The starting design was a 63-residue minibinder that laid two helices across a largely hydrophobic patch on its target, the STAS/SEC14 domain-containing protein from Chloroflexi bacterium RBG_13_60_9. All the structures and binding effects here came from a predictive model, not from experiments.

Target sequence: MDQRELMITMEEKPNYLYVYTSGIRTRDTVKEITMKVFTAALEKHLSKVLIDIRDLNGLFGFLDIYFFVTEVLKDLHGKGVDQVAVIDIRRSPRPSWFLEPVAQHRGFNFRVFAEDESARKWLSG

Starting binder: SVEEKRARFEEVMRAFVPALRERRREGESEDEEEEDEAELLSELDGQGLYTLAELRALLRRFQ

Computed backbone of the complex, before any changes:
């Protein structure tokens, strides 16, 4: 088996879609992950997503976050997913932690957490 | 075009500078803010539209 750059696994939970992903984070892979996750959540009639990106590596800077919110998420507004909890490594510089305020200013309910329990509690509330 | 790049620059600054400041008010350490700010400036500097000195001046205007 050669090196695999992107892996996405999904598990349906009672009230949310659980997603784990690993590999190299780029604009293309992030777009692929997002489209697959939103499609799966909508097909399963789940309005909430928990996605663990702690094993997504590679450079994904502020300009990439801006691209993601303005070009990838724009077509997903109002499609039925109304909460996305992202689990990521807490360190700086890690621009993904700015996803939350940038996305929220554009009407997307994303939040970033350092660990599973906090994310699940937010999705429950 | 240059006009499109300038407009995107301002959009990016408008999107992230308030967020950097809000993170400081929420208890992010001064060191963490400095690292994130440096990364943002480095990314913008790499676009080649402004010098680093000009970027720092613009950053102050969005405080």
């Amino acid at each position: 088996m050669d090196q695999r750059e992107l892996m996405i696994t999904m598990e349906e939970k009672p009230n949310y879609l659980y997603v784990y992903t690993s590999g190299i984070r780029t604009r293309d892979t992030v777009k692929e992950i997002t489209m697959k996750v939103f499609t799966a959540a909508l097909e399963k009639h789940l309005s909430k997503v928990l996605i663990d990106i702690r094993d997504l590596n590679g450079l994904f800077g502020f300009l990439d976050i801006y691209f993601f919110v303005t070009e990838v998420l724009k077509d997903l507004h109002g499609k039925g997913v109304d909460q996305v909890a992202v689990i990521d490594i807490r360190r700086s510089p890690r621009p993904s932690w700015f996803l939350e305020p940038v996305a929220q200013h554009r009407g997307f309910n994303f939040r970033v957490f350092a660990e599973d329990e906090s994310a699940r509690k937010w999705l429950s509330g | 075009s240059v006009e499109e790049k300038r407009a995107r620059f301002e959009e990016v600054m408008r999107a992230f500078v308030p967020a950097l400041r809000e993170r400081r008010r929420e208890g992010e350490s001064e060191d963490e803010e400095e690292e994130d700010e440096a990364e943002l400036l480095s990314e913008l500097d790499g676009q080649g539209l402004y010098t680093l000195a000009e970027l720092r001046a613009l950053l102050r205007r969005f405080q």

On the binder's first helix, Val12, Ala15, Phe16, Ala19 and Leu20 covered the region around target Phe62, Tyr66 and Phe98, while Glu11 hydrogen-bonded to Tyr66. The second helix ran past the target loop carrying Ser92 and Pro93, and its Glu43 hydrogen-bonded to the backbone of target Phe62 and Leu63. Each mutation was made in the best binder so far, called the parent.

Changing arginine 23 to methionine lowered the predicted affinity. The arginine had rested against target Trp97 and Phe98 and hydrogen-bonded to the Trp97 backbone, though it lay near the like charge of target Arg90. Methionine removed that charge but could not donate the bond, and the binder was no longer placed with confidence.

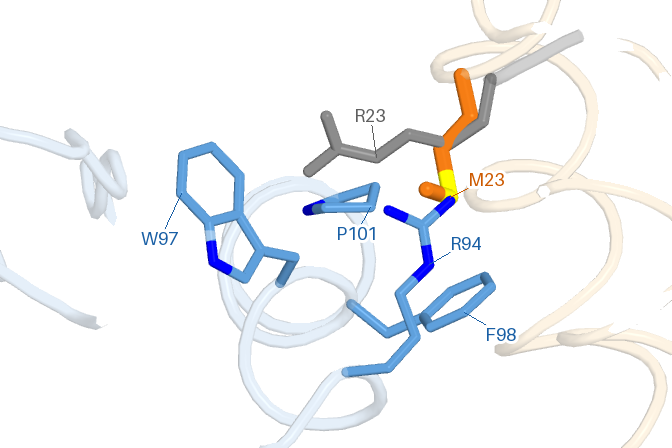
Arginine 23 to methionine near target Arg94, Trp97, Phe98 and Pro101, with the old side chain gray, the new one orange and target residues blue. Here and below, any dashes link polar atoms that lie close in one sampled model; the description keeps to bonds found in a majority of the models.

The design with leucine 40 to arginine ranked lower than the parent. Leu40 had touched target Phe62, and the mutant had no reliable docking position. A charged group was probably a poor substitute for a hydrocarbon against that ring.

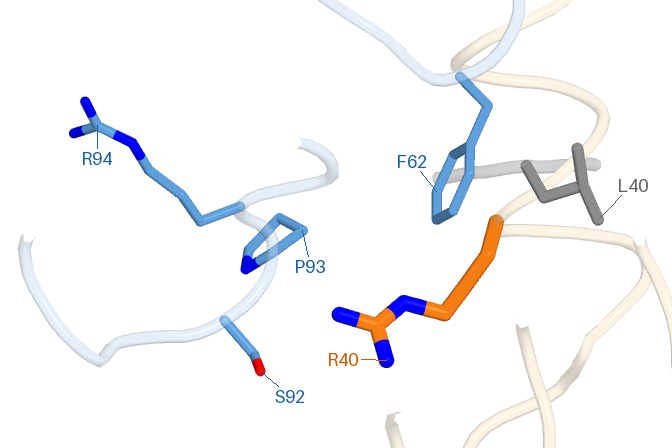
Leucine 40 to arginine, overlaid on the parent's pose, with target Phe62, Ser92, Pro93 and Arg94.

With glutamate 35 to leucine, the binder was predicted to bind more weakly. Glu35 had sat against target Ser92, a polar loop residue that may offer little to a greasy side chain. The new complex was too uncertain to check this.

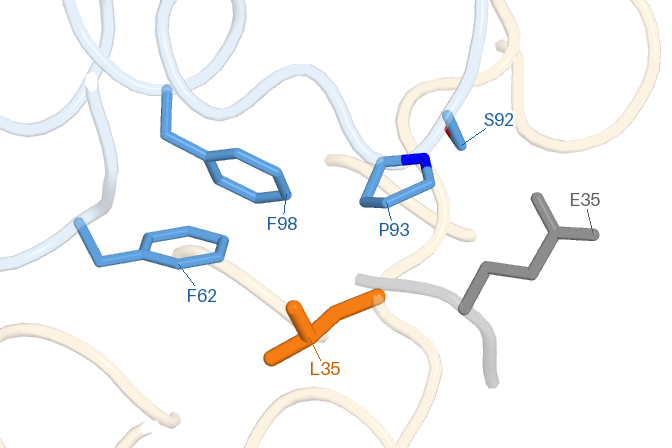
Glutamate 35 to leucine, overlaid on the parent's pose, with target Phe62, Ser92, Pro93 and Phe98.

Mutating arginine 23 to glutamine decreased predicted affinity, and no convincing binding mode emerged. Glutamine can donate hydrogen bonds, but it is shorter than arginine and perhaps could not reach the backbone of target Trp97.

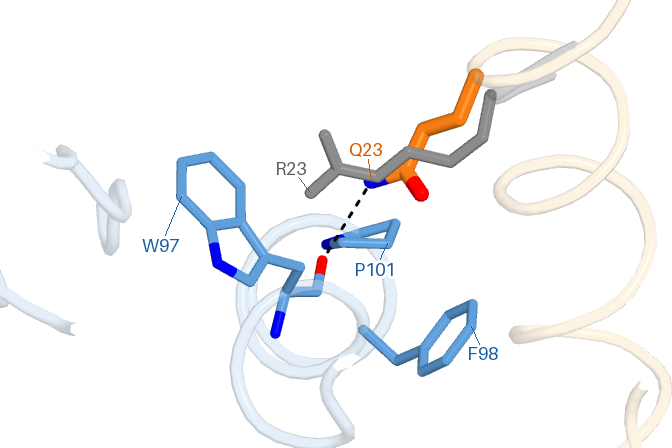
Arginine 23 to glutamine, with target Trp97, Phe98 and Pro101.

Arginine 23 to isoleucine ranked lower and left the binder's placement in doubt. Isoleucine is short and branched, with no side-chain donor. Together, the three replacements suggested that arginine's combination of reach and hydrogen bonding outweighed any repulsion from target Arg90.

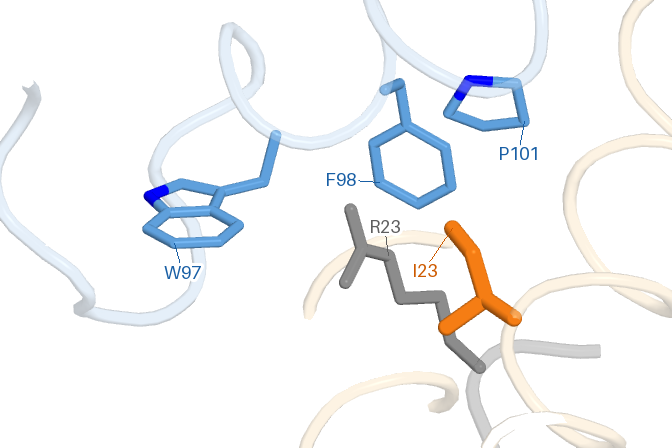
Arginine 23 to isoleucine, beside target Trp97, Phe98 and Pro101.

On changing glutamate 35 to tyrosine, the modelled interface deteriorated. The parent's contact with target Ser92 gave way to an unresolved arrangement. As with leucine, a largely nonpolar side chain may have been out of place beside this loop.

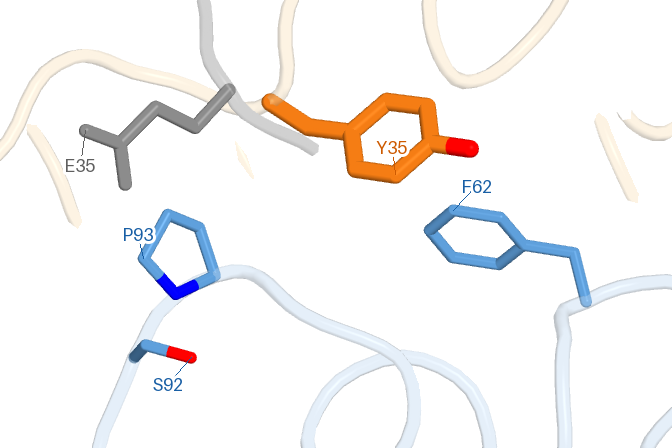
Glutamate 35 to tyrosine, with target Phe62, Ser92 and Pro93.

The alanine 15 to glycine design was predicted to bind more weakly, and gave no trustworthy complex. The alanine methyl had leaned on target Tyr66. Glycine removes that group and also tends to destabilize helices, so either effect could have contributed.

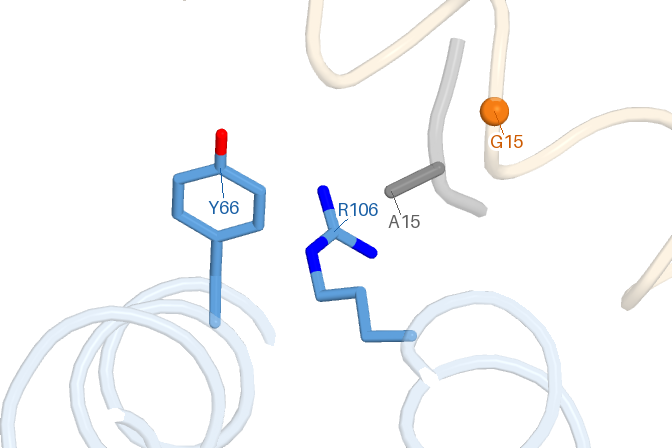
Alanine 15 to glycine, overlaid on the parent's pose, with target Tyr66 and Arg106.

Shortening glutamate 39 to aspartate gave a lower-ranking design whose position on the target was unclear. Glu39 had lain against target Phe62 and Pro93. Since the charge was preserved, the likely causes were lost reach or aspartate's poorer fit in a helix.

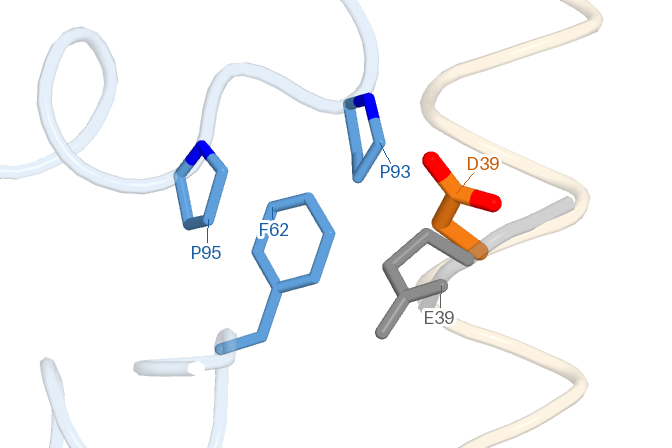
Glutamate 39 to aspartate, with target Phe62, Pro93 and Pro95.

After the mutation of glutamine 47 to arginine, predicted affinity decreased. Gln47 had contacted target Leu63, where a longer, charged group may have been unwelcome, although the mutant's geometry was too doubtful to say. The starting design was still the parent.

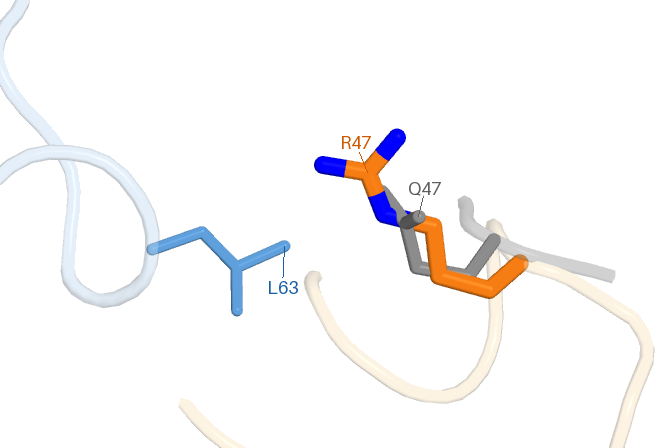
Glutamine 47 to arginine, beside target Leu63.

With leucine 20 to methionine, the binder was predicted to bind far more tightly, and this design became the parent. Leu20 had touched target Phe98, whereas Met20 lay against Trp97. Binder Val12 and Ala15 now reached Phe98, and binder Arg8 formed a salt bridge with target Glu71. Meanwhile, binder Phe16 let go of target Ile65, Tyr66 and Val102. The flexible, unbranched methionine seemed to let the first helix settle differently over the aromatic patch, so the benefit probably extended well beyond its own contact.

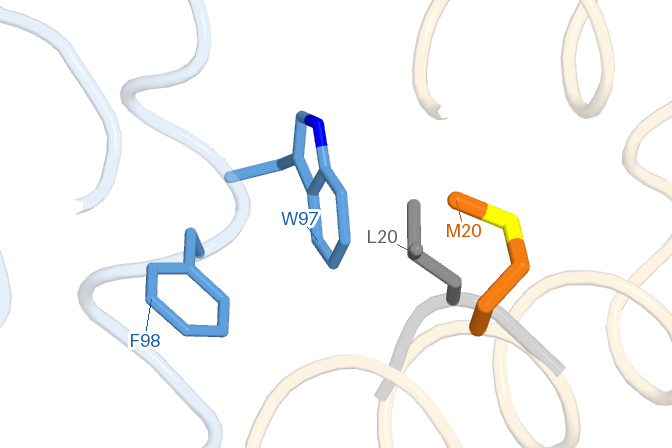
Leucine 20 to methionine, with target Trp97 and Phe98.

Glutamate 39 to histidine ranked far below this parent. The histidine kept the contacts with target Phe62 and Pro93 and added Pro95, but the first helix was affected too. Binder Val12 and Ala15 lost target Phe98, Phe16 traded target Trp97 for Ile65 and Val102, and Met20 picked up target Phe62. This partial return to the starting arrangement likely cost more than the new contacts gave.

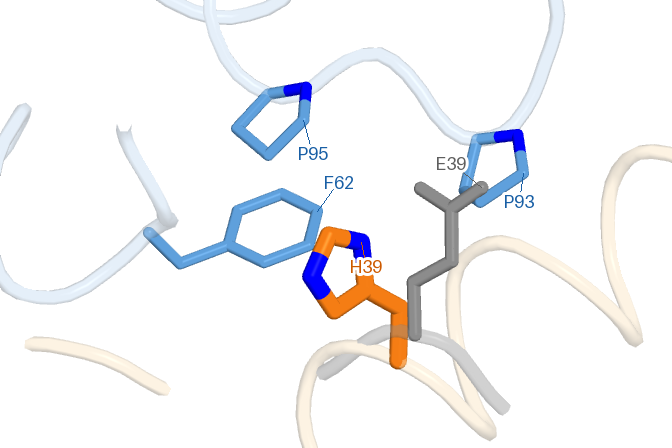
Glutamate 39 to histidine, with target Phe62, Pro93 and Pro95.

Changing phenylalanine 9 to isoleucine increased predicted affinity, and the mutation was carried forward with Met20. Phe9 had touched target Leu63 in the parent, while Ile9 made no consistent contact with the target. The contacts therefore did not explain the gain.

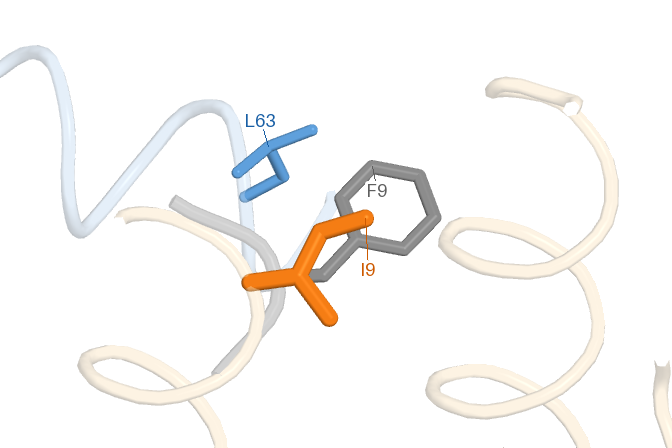
Phenylalanine 9 to isoleucine, beside target Leu63.

On mutating phenylalanine 16 to leucine, the modelled interface deteriorated sharply. The ring had spanned target Phe62, Trp97 and Phe98, but leucine reached only Phe62. Target Phe98 exchanged binder Val12 and Ala15 for Met20 and Arg23, and binder Glu11 stopped packing against target Tyr66. A smaller aliphatic side chain apparently could not hold the aromatic cluster in the same way.

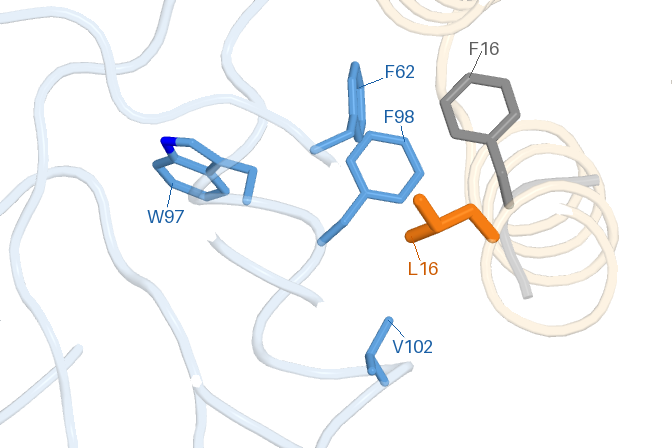
Phenylalanine 16 to leucine, with target Phe62, Trp97, Phe98 and Val102.

Valine 12 to leucine left predicted affinity essentially unchanged and was not kept. Leucine retained target Leu63, Tyr66 and Phe98 and added Phe62, while binder Arg8 gained a hydrogen bond to target Thr70 and packing against Glu71. Binder Ala15 lost target Phe98, however, which may have offset those additions.

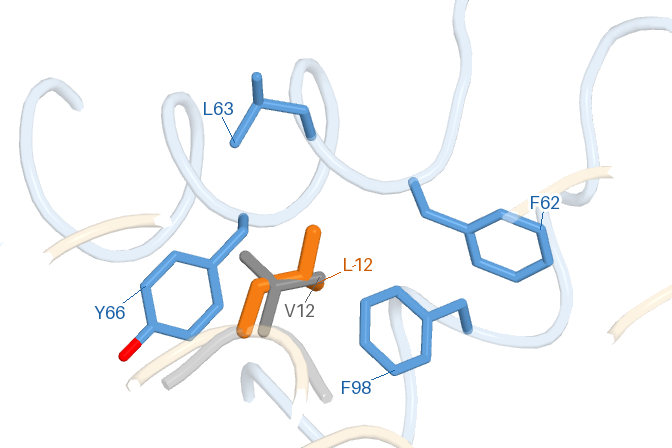
Valine 12 to leucine, with target Phe62, Leu63, Tyr66 and Phe98.

The phenylalanine 16 to tyrosine design ranked about level with the parent, so phenylalanine stayed. Tyrosine met the same target residues, Phe62, Trp97 and Phe98, and its hydroxyl added no bond to the target. Set beside the leucine result, this pointed to the aromatic ring as the important feature.

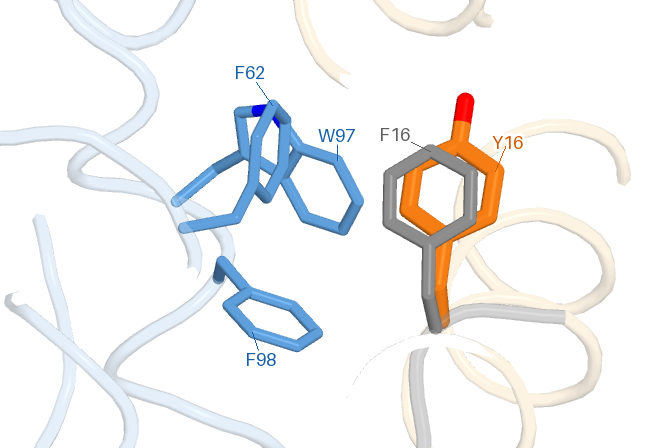
Phenylalanine 16 to tyrosine, with target Phe62, Trp97 and Phe98.

With glutamate 35 to arginine, the modelled interface improved, making this the new parent. Glu35 had by now only grazed target Ser92 and Pro93, whereas Arg35 rested against Ser92. Binder Glu39 left target Phe62 and hydrogen-bonded to Ser92. Target Arg90 gained a salt bridge with binder Glu26 and a backbone hydrogen bond from binder Arg23. A long, charged side chain plausibly helped organize this polar network where leucine and tyrosine could not, though those were tried in a different parent.

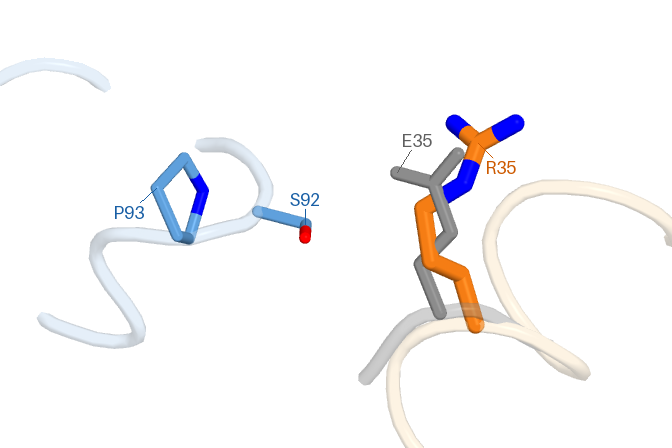
Glutamate 35 to arginine, with target Ser92 and Pro93.

The glutamine 47 to glutamate design was predicted to bind more weakly and was dropped. Both side chains touched target Leu63, so packing did not account for the difference. Since arginine had also ranked lower here, charge of either sign may be unfavorable beside that leucine.

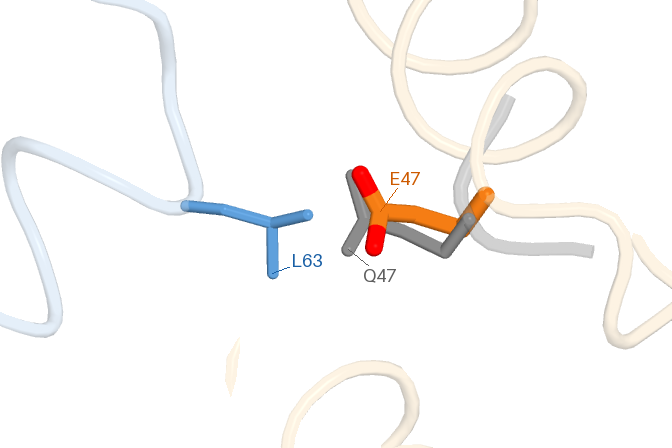
Glutamine 47 to glutamate, beside target Leu63.

The best design combined leucine 20 to methionine, phenylalanine 9 to isoleucine and glutamate 35 to arginine. It ranked far higher than the start, and its interface was predicted with confidence.

Final binder: SVEEKRARIEEVMRAFVPAMRERRREGESEDEEERDEAELLSELDGQGLYTLAELRALLRRFQ

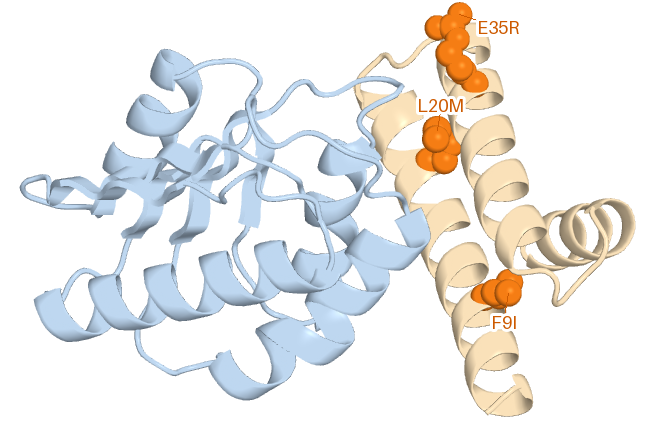
The final complex, with the target pale blue, the binder pale orange and the side chains that differ from the start as orange spheres.

Overall, the predictions favored a binder that covered target Phe62, Tyr66, Trp97 and Phe98 with a closely fitted hydrophobic face. On the binder, that meant an aromatic ring at 16, methionine at 20, valine or leucine at 12, alanine over glycine at 15 and leucine over arginine at 40. Isoleucine was preferred to phenylalanine at 9, despite making no steady contact.

Around that core, they favored long polar side chains: arginine at 23 by target Arg90 and Trp97, arginine at 35 and glutamate at 39 by target Ser92, and neutral glutamine at 47. Binder Arg8, Glu11, Glu26 and Glu43 supplied salt bridges or hydrogen bonds, but were never varied. The changes to avoid, judging by the predictions, were shorter, uncharged residues at 23, leucine at 16, leucine or tyrosine at 35, aspartate or histidine at 39, and a charge at 47.